# Substitutions in a minibinder against a FAS1 domain

Our target was the FAS1 domain of the fasciclin-like arabinogalactan protein ARB_02922 from Arthroderma benhamiae.

Target sequence: LPQSVTATLQAANLTSFQGALQRGNAVSNANDPKDITLFAPRNLGFQRIGTAFENISAEDLGQIANYHIVKGKVLYSPDLTDADHPTYADKDLHISTVDGRSYVNSARVESTNLLVNNGVIHVISDVL

Starting binder sequence: DKIKEKIARKLINLYVPILRKLKKKKDDKKYNFYRNSAYKILRAFGFEKPIKKFLRALDEIEKQ

Predicted starting complex, target first:
Amino acid sequence: LPQSVTATLQAANLTSFQGALQRGNAVSNANDPKDITLFAPRNLGFQRIGTAFENISAEDLGQIANYHIVKGKVLYSPDLTDADHPTYADKDLHISTVDGRSYVNSARVESTNLLVNNGVIHVISDVL
Amino acid sequence: DKIKEKIARKLINLYVPILRKLKKKKDDKKYNFYRNSAYKILRAFGFEKPIKKFLRALDEIEKQ
């Protein structure tokens, strides 16, 4: 049955984002709220931004990780339609539907509806 | 408003060839930078149709 965000990220081999949550001190925002939608980049998305992560502070990394977490809403795949949603980074992300495909900002949604005990995870192509 | 939307569409026509060339060169870091930069500008204009046109163009580029 559904488990925590962090357990689910580990089981899905989304280890780069799991590490970003941990190093950025953002695990509580993923695991503790009652209702969230989390957009987890695939590991390749982290590779594309290169070595920038080696020098980023934990505080800045945490803000990046928090931007991937929609607060207060559980958006299943049919709910991923044209709209802005608030995040734990205090700025909105934008969801678009184009030709039957969903995007979060300019990142493609690649896999949907990984259920967790406090919401849902969707896998996206790139870091936001 | 019609003028702003027209400017947004011209920005797409500027960025798409750049992104296409960067994709062919397999320069993932510059591709990611220009893709995000173009998206931020289009988002600031606030017109959904140019945003969707841009995302459609990204789809085509990434299939090649």

Every structure and outcome here was computed, not measured, so all that we say about binding is a prediction.

## 1. R43H and E48N

The mutant carrying R43H and E48N was predicted to bind more loosely than the starting design, our first incumbent. On the binder's second helix, Arg43 had formed a salt bridge with target Asp84 and hydrogen-bonded to target His94. On the third helix, Glu48 had hydrogen-bonded to target His94 and Ser96. Both shorter replacements only grazed the target, which probably explained the loss. We kept neither.

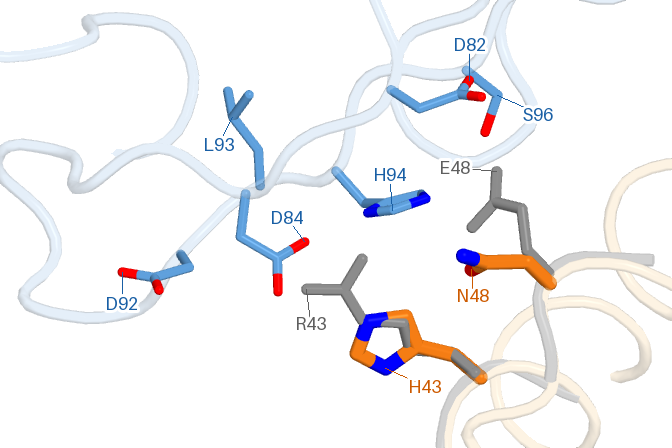
R43H and E48N near target Asp82, Asp84, His94 and Ser96, with old side chains gray, new ones orange and target residues blue. Here and below, any dashes link polar atoms that lie close in one sampled model; some don't hold up in repeat predictions, and the text doesn't count them.

## 2. Y39F and E48N

Y39F with E48N appeared to have little effect on predicted binding. On the binder's second helix, Tyr39 had rested against target Asn105 and Ser106, and Phe39, lacking the hydroxyl, also reached target His94. Binder Asn48 again gave up the glutamate's hydrogen bonds, so a gain and a loss may have cancelled. The starting design stayed.

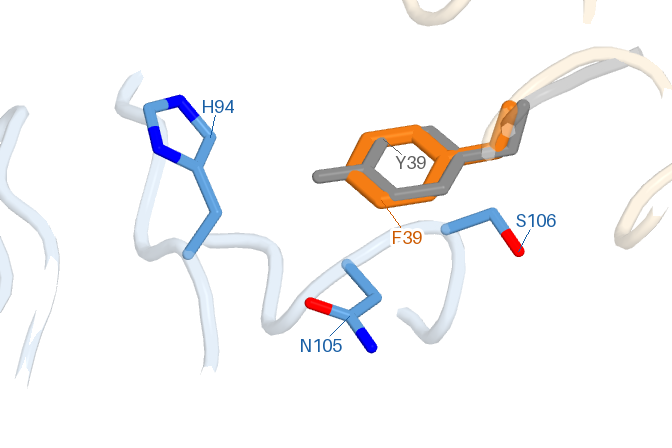
Y39F beside target His94, Asn105 and Ser106.

## 3. Y39F and R43H

The binder bearing Y39F and R43H was predicted to stick to the target far better than the incumbent. Its Phe39 again added contact with target His94. Its His43 also lay against His94, and replaced the arginine's salt bridge to target Asp84 with a hydrogen bond.

Each substitution had previously been paired with E48N, which may have masked a benefit. With binder Glu48 intact, the rings plausibly fitted well around the target histidine, though we could not divide the credit. Both were carried forward.

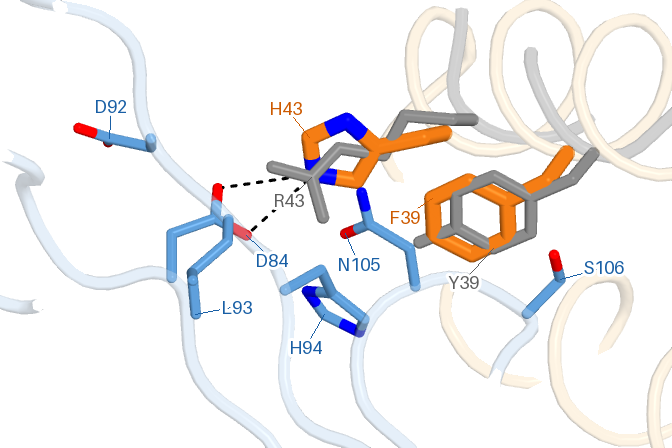
Y39F and R43H with target Asp84, His94, Asn105 and Ser106.

## 4. D28T and D59Q

When D28T and D59Q were modeled, the complex was greatly destabilized. Binder Asp28, on the second helix, had leaned on target Arg48. Binder Asp59, on the third, had paired with target Arg101 and hydrogen-bonded to target Tyr103. Removing negative charges beside arginines may have hurt, but the mutant could not be placed reliably, so its contacts offered no explanation. We discarded it.

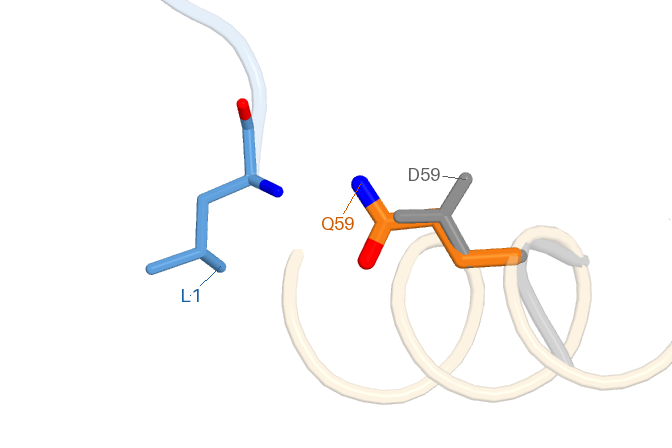
D59Q with target Leu1, the old binder laid onto the new pose.

## 5. R35K and E48N

For the R35K and E48N mutant, computed binding was far weaker than the incumbent's. On the binder's second helix, Lys35 preserved the arginine's salt bridge to target Asp126 but lost its hydrogen bond to target Ser106. Binder Asn48 once more failed to hydrogen-bond to target His94 and Ser96. Polar contacts thus suffered on both helices, and this pair alone could not tell us which loss mattered. The incumbent stayed.

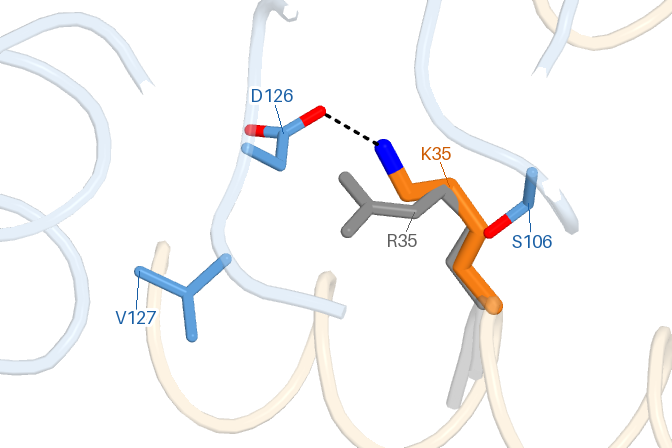
R35K near target Ser106, Asp126 and Val127.

## 6. E48Y and R56N

With E48Y and R56N in place, the binder was predicted to underperform the incumbent by a wide margin. The substitutions removed the hydrogen-bonding carboxylate of binder Glu48, along with binder Arg56, which had reached from the third helix to cover target Val98 and pair with target Asp99. No dependable pose emerged, so blaming those losses remained an inference. Neither was kept.

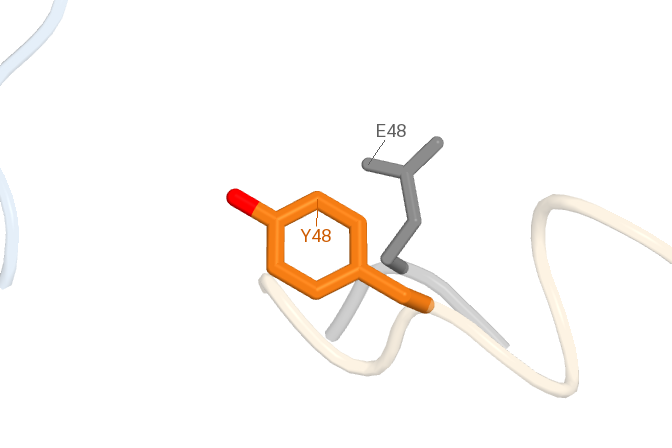
E48Y, with the old binder laid onto the new pose and no target residue close enough to draw.

## 7. N32S and H43R

The prediction for N32S and H43R was a binder likely looser than the incumbent. Binder position 32, on the second helix, only brushed target Arg48 and Ile49 before and after. The restored Arg43 regained its salt bridge to target Asp84 and also contacted target Asp92, Leu93 and His94. Those contacts did not explain the decline, although the result was consistent with histidine suiting this site better. We retained the incumbent.

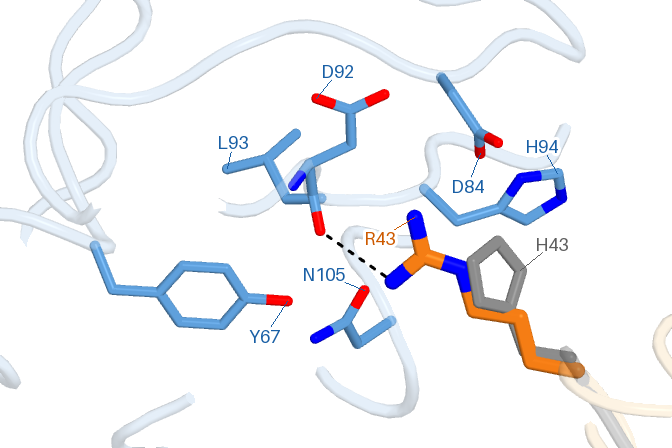
H43R among target Tyr67, Asp84, Asp92, Leu93 and His94.

## 8. R35K and L55P

R35K with L55P appeared to impair predicted binding severely, leaving no trustworthy pose. Binder Leu55 had sat against target Val98, Tyr103 and Ser106, giving the third helix a largely hydrophobic foothold. Proline cannot donate a backbone hydrogen bond and tends to distort helices, making it a likelier culprit than the conservative lysine. The pair was dropped.

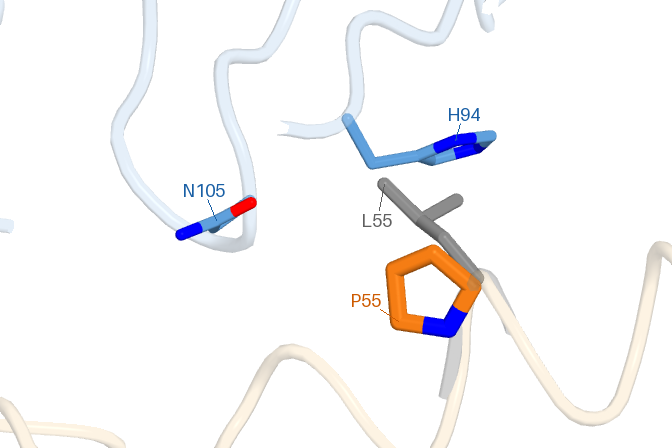
L55P with target His94 and Asn105, the old binder laid onto the new pose.

## 9. R35Y and F39N

The binder bearing R35Y and F39N was predicted to hold the target far less well than the incumbent. Tyrosine removed the positive charge that had paired with target Asp126, and asparagine removed the ring that had covered target His94, Asn105 and Ser106. Either loss could have been decisive, but the new arrangement was too uncertain to interpret. We kept neither.

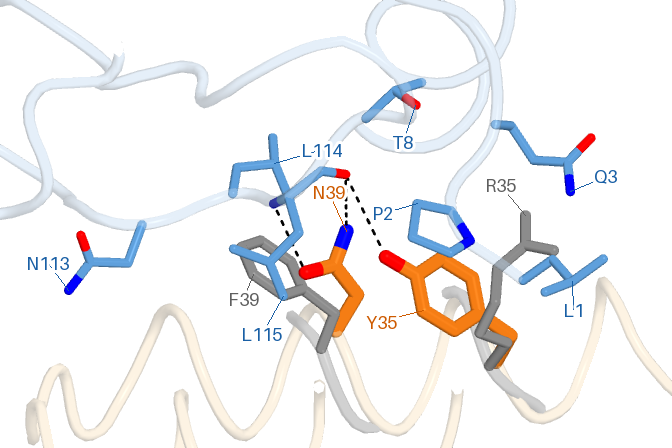
R35Y and F39N with target Leu1, Pro2, Gln3 and Leu114, the old binder laid onto the new pose.

## 10. F39S and D59E

When F39S and D59E were modeled, the complex was strongly destabilized and the binder's placement became uncertain. Glutamate retained the charge that binder Asp59 had offered target Arg101, though on a longer side chain. Serine removed most of the packing surface of binder Phe39, which seemed the more drastic change. The incumbent stood.

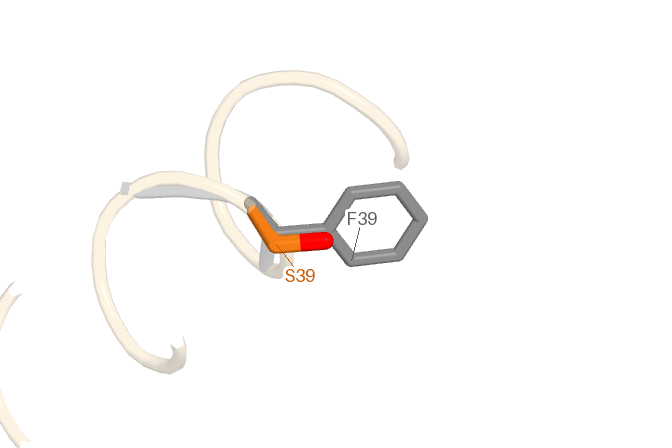
F39S, with the old binder laid onto the new pose and no target residue near enough to draw.

## 11. K29L and D59Y

For the K29L and D59Y mutant, computed binding was stronger than the incumbent's. On the binder's second helix, Lys29 had scarcely reached target Arg48, whereas Leu29 settled against target Ile49, and binder Asn32 joined it there. Binder Tyr59 lay against target Arg101, giving up the aspartate's salt bridge and its hydrogen bond to target Tyr103.

Leucine suits a hydrophobic neighbor, and aromatic rings often sit favorably against arginine, so either could have helped. Both entered the incumbent.

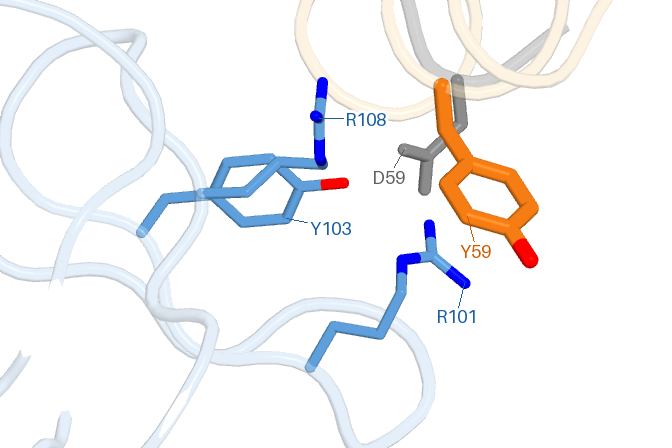
D59Y beside target Arg101, Tyr103 and Arg108.

## 12. K23D and D28K

With K23D and D28K in place, the binder underperformed the incumbent in the prediction. Lys23, on the binder's first helix, had been near the similarly charged target Arg48, and Asp23 made no lasting contact. Binder Lys28 hydrogen-bonded to the backbone of target Gln47 but put a positive side chain directly against Arg48. That repulsion may have outweighed the new bond. We set the pair aside.

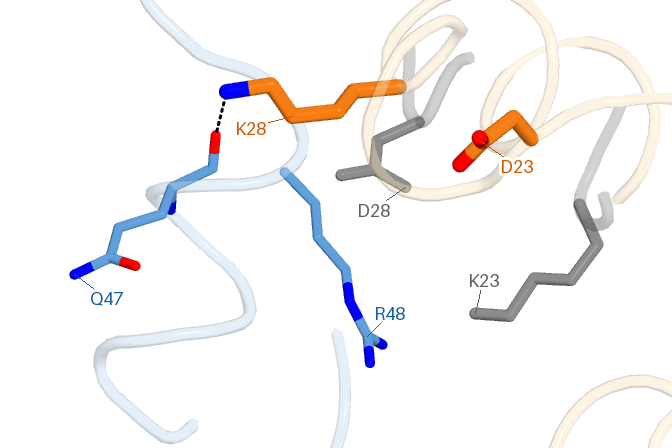
D28K and K23D with target Gln47 and Arg48.

## 13. D28F and P50I

D28F and P50I gave a binder whose predicted affinity was about on par with the incumbent's. Binder Phe28 rested on target Arg48 as the aspartate had, suggesting that a negative charge was not essential there. Binder position 50, on the third helix, had no persistent target contact as either proline or isoleucine. The incumbent was unchanged.

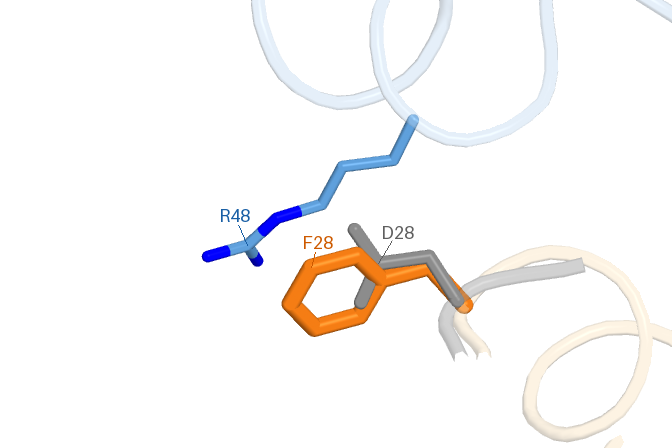
D28F beside target Arg48.

## 14. E48N and Q64E

E48N with Q64E appeared to impair modeled binding. Binder residue 64, at the end of the chain, made no stable target contact in either form, while binder Asn48 again lost the hydrogen bonds to target His94 and Ser96. This pointed to Glu48 being useful despite the like charge of nearby target Asp82, perhaps because asparagine lacked the reach. We kept neither substitution.

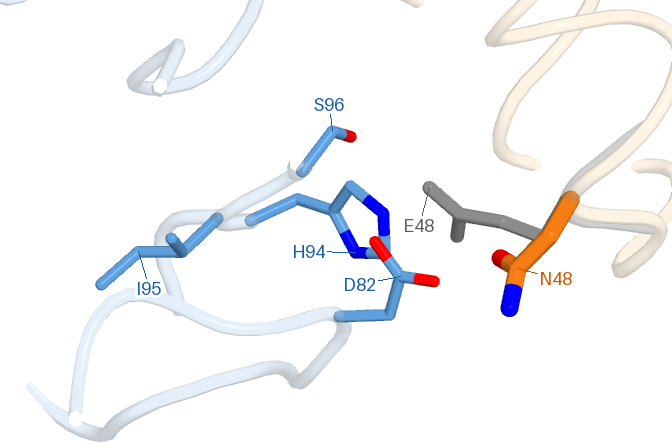
E48N near target Asp82, His94, Ile95 and Ser96.

## 15. Y59D and E62R

The binder bearing Y59D and E62R was expected to stick slightly less well than the incumbent. On its third helix, Glu62 had formed a salt bridge with target Arg108. Arg62 instead paired with target Asp126 and hydrogen-bonded to the backbone of target Ser106, but brought positive charge near Arg108. Binder Asp59 lost the ring's contact with target Arg101 while engaging target Tyr103 and Arg108. These exchanges may have nearly balanced, and the incumbent stayed.

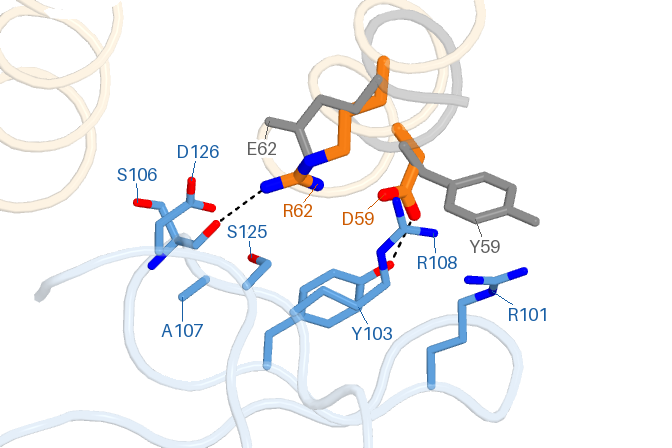
E62R and Y59D with target Arg101, Tyr103, Ser106, Arg108 and Asp126.

## 16. F39H and I51H

When F39H and I51H were modeled, the complex was greatly destabilized. Binder His39 hydrogen-bonded to target Asn105 but no longer packed against target His94 or Ser106. On the binder's third helix, Ile51 had also pressed against His94, which His51 only skimmed, and binder Glu48 lost its hydrogen bond to that same histidine. Polar replacements seemed to undo the close fit around His94, and we dropped both.

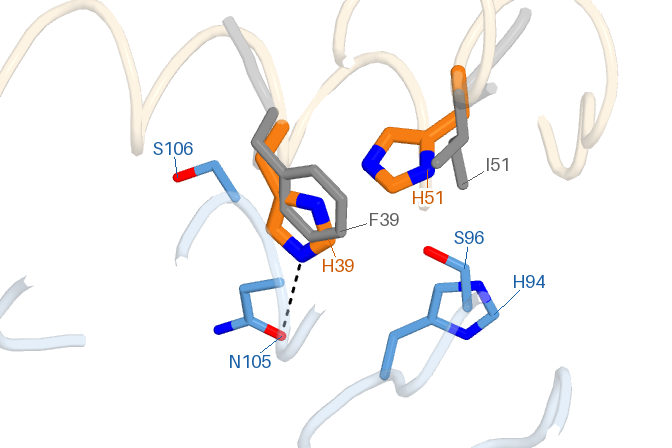
F39H and I51H with target His94, Ser96, Asn105 and Ser106.

## 17. D28Y and Y59F

For the D28Y and Y59F mutant, predicted binding was weaker than the incumbent's. Binder Tyr28 still lay against target Arg48, and binder Phe59 against target Arg101, so the direct contacts explained little. Elsewhere, binder Asn32 lost its packing against target Ile49. Since a ring at binder position 28 had been tolerated earlier, the hydroxyl of Tyr59 might have mattered, but that was not isolated. Neither was adopted.

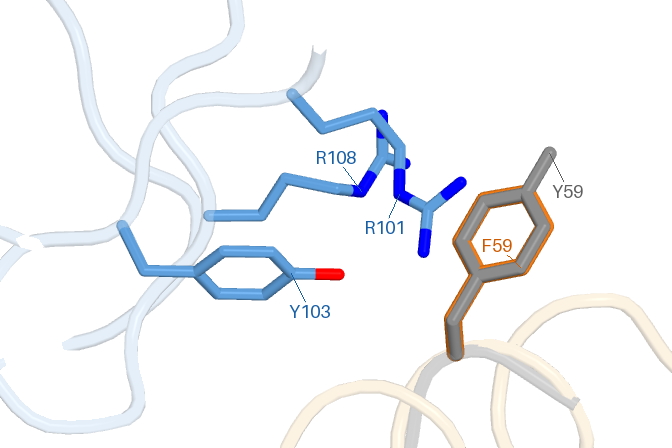
Y59F near target Arg101, Tyr103 and Arg108.

## 18. N32T and R56K

With N32T and R56K in place, the binder roughly matched the incumbent in predicted binding. Binder Thr32 maintained the contact with target Ile49. Binder Lys56 stayed on target Val98 but lost the salt bridge to target Asp99. That bridge was perhaps dispensable, or offset by a new contact between binder Leu29 and target Ala52. We stayed with the incumbent.

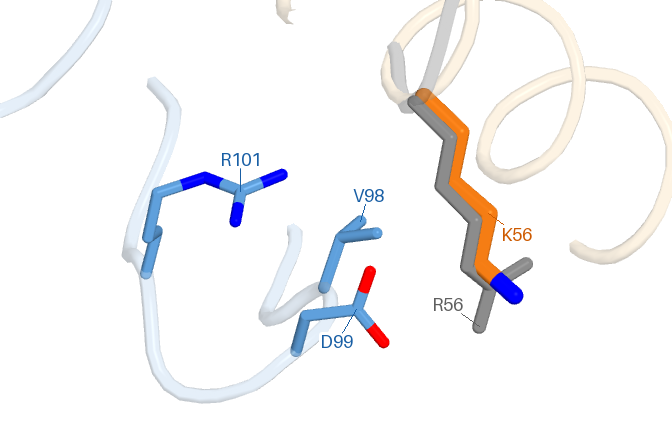
R56K beside target Val98, Asp99 and Arg101.

## 19. N32H and R35K

The prediction for N32H and R35K was a binder likely a little tighter than the incumbent. Binder His32 kept the contact with target Ile49 and extended to target Val127. Binder Lys35 retained the salt bridge to target Asp126 but lost the hydrogen bond to target Ser106. The histidine's broader packing may have covered that loss. Lysine's acceptability here also suggested that E48N and L55P had driven the declines in its earlier pairings. We kept both substitutions.

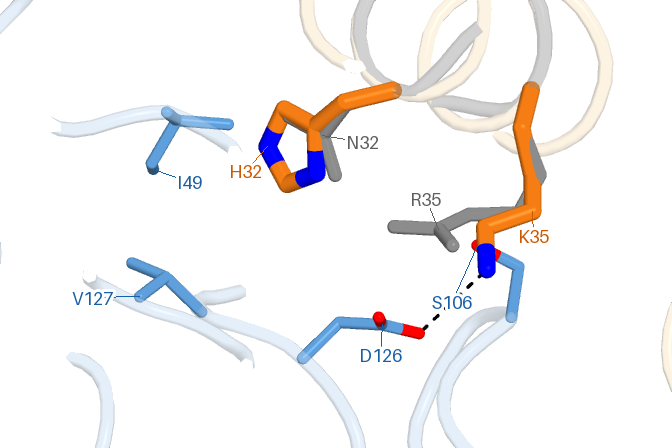
R35K and N32H with target Ile49, Ser106, Asp126 and Val127.

## What the target wanted

The best design came from mutant 19 and combined K29L, N32H, R35K, Y39F, R43H and D59Y. It was predicted to bind far better than the start, with a confidently modeled interface.

Final binder sequence: DKIKEKIARKLINLYVPILRKLKKKKDDLKYHFYKNSAFKILHAFGFEKPIKKFLRALYEIEKQ

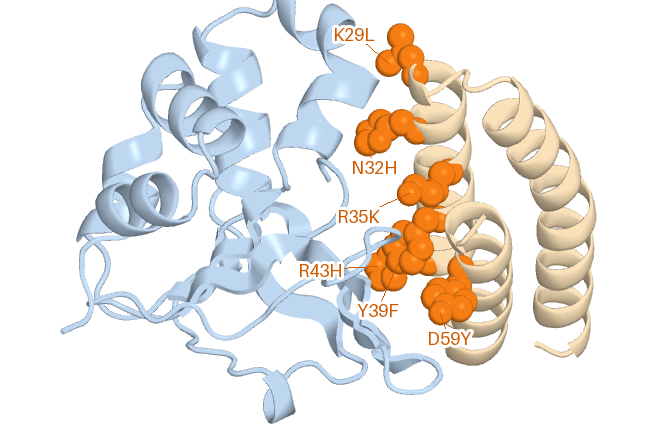
The whole final complex, with the target pale blue, the binder pale orange and side chains that differ from the start as orange spheres.

Above all, the predictions favored a close fit around target His94. The binder supplied phenylalanine at 39, histidine at 43 to hydrogen-bond to target Asp84, and glutamate at 48 to reach target His94 and Ser96. Further along, it retained Leu55 against target Val98 and Tyr103, and a long basic residue at 56. Binder Asn36 and Lys52 also made polar contacts, but were never varied.

Around that center, the favored binder offered leucine at 29 and histidine at 32 to target Ile49, arginine or lysine at 35 to target Asp126, tyrosine at 59 to target Arg101, and glutamate at 62 to target Arg108.

Because substitutions came in pairs, each individual preference remained an inference. With that caution, the predictions argued against small or polar replacements for the binder's Phe39, asparagine or tyrosine at 48, histidine at 51, proline at 55, and positive charge at 28 beside target Arg48. They also gave no reason to defend every salt bridge, since the favored designs had traded those at binder positions 43 and 59 for rings that lay against the target.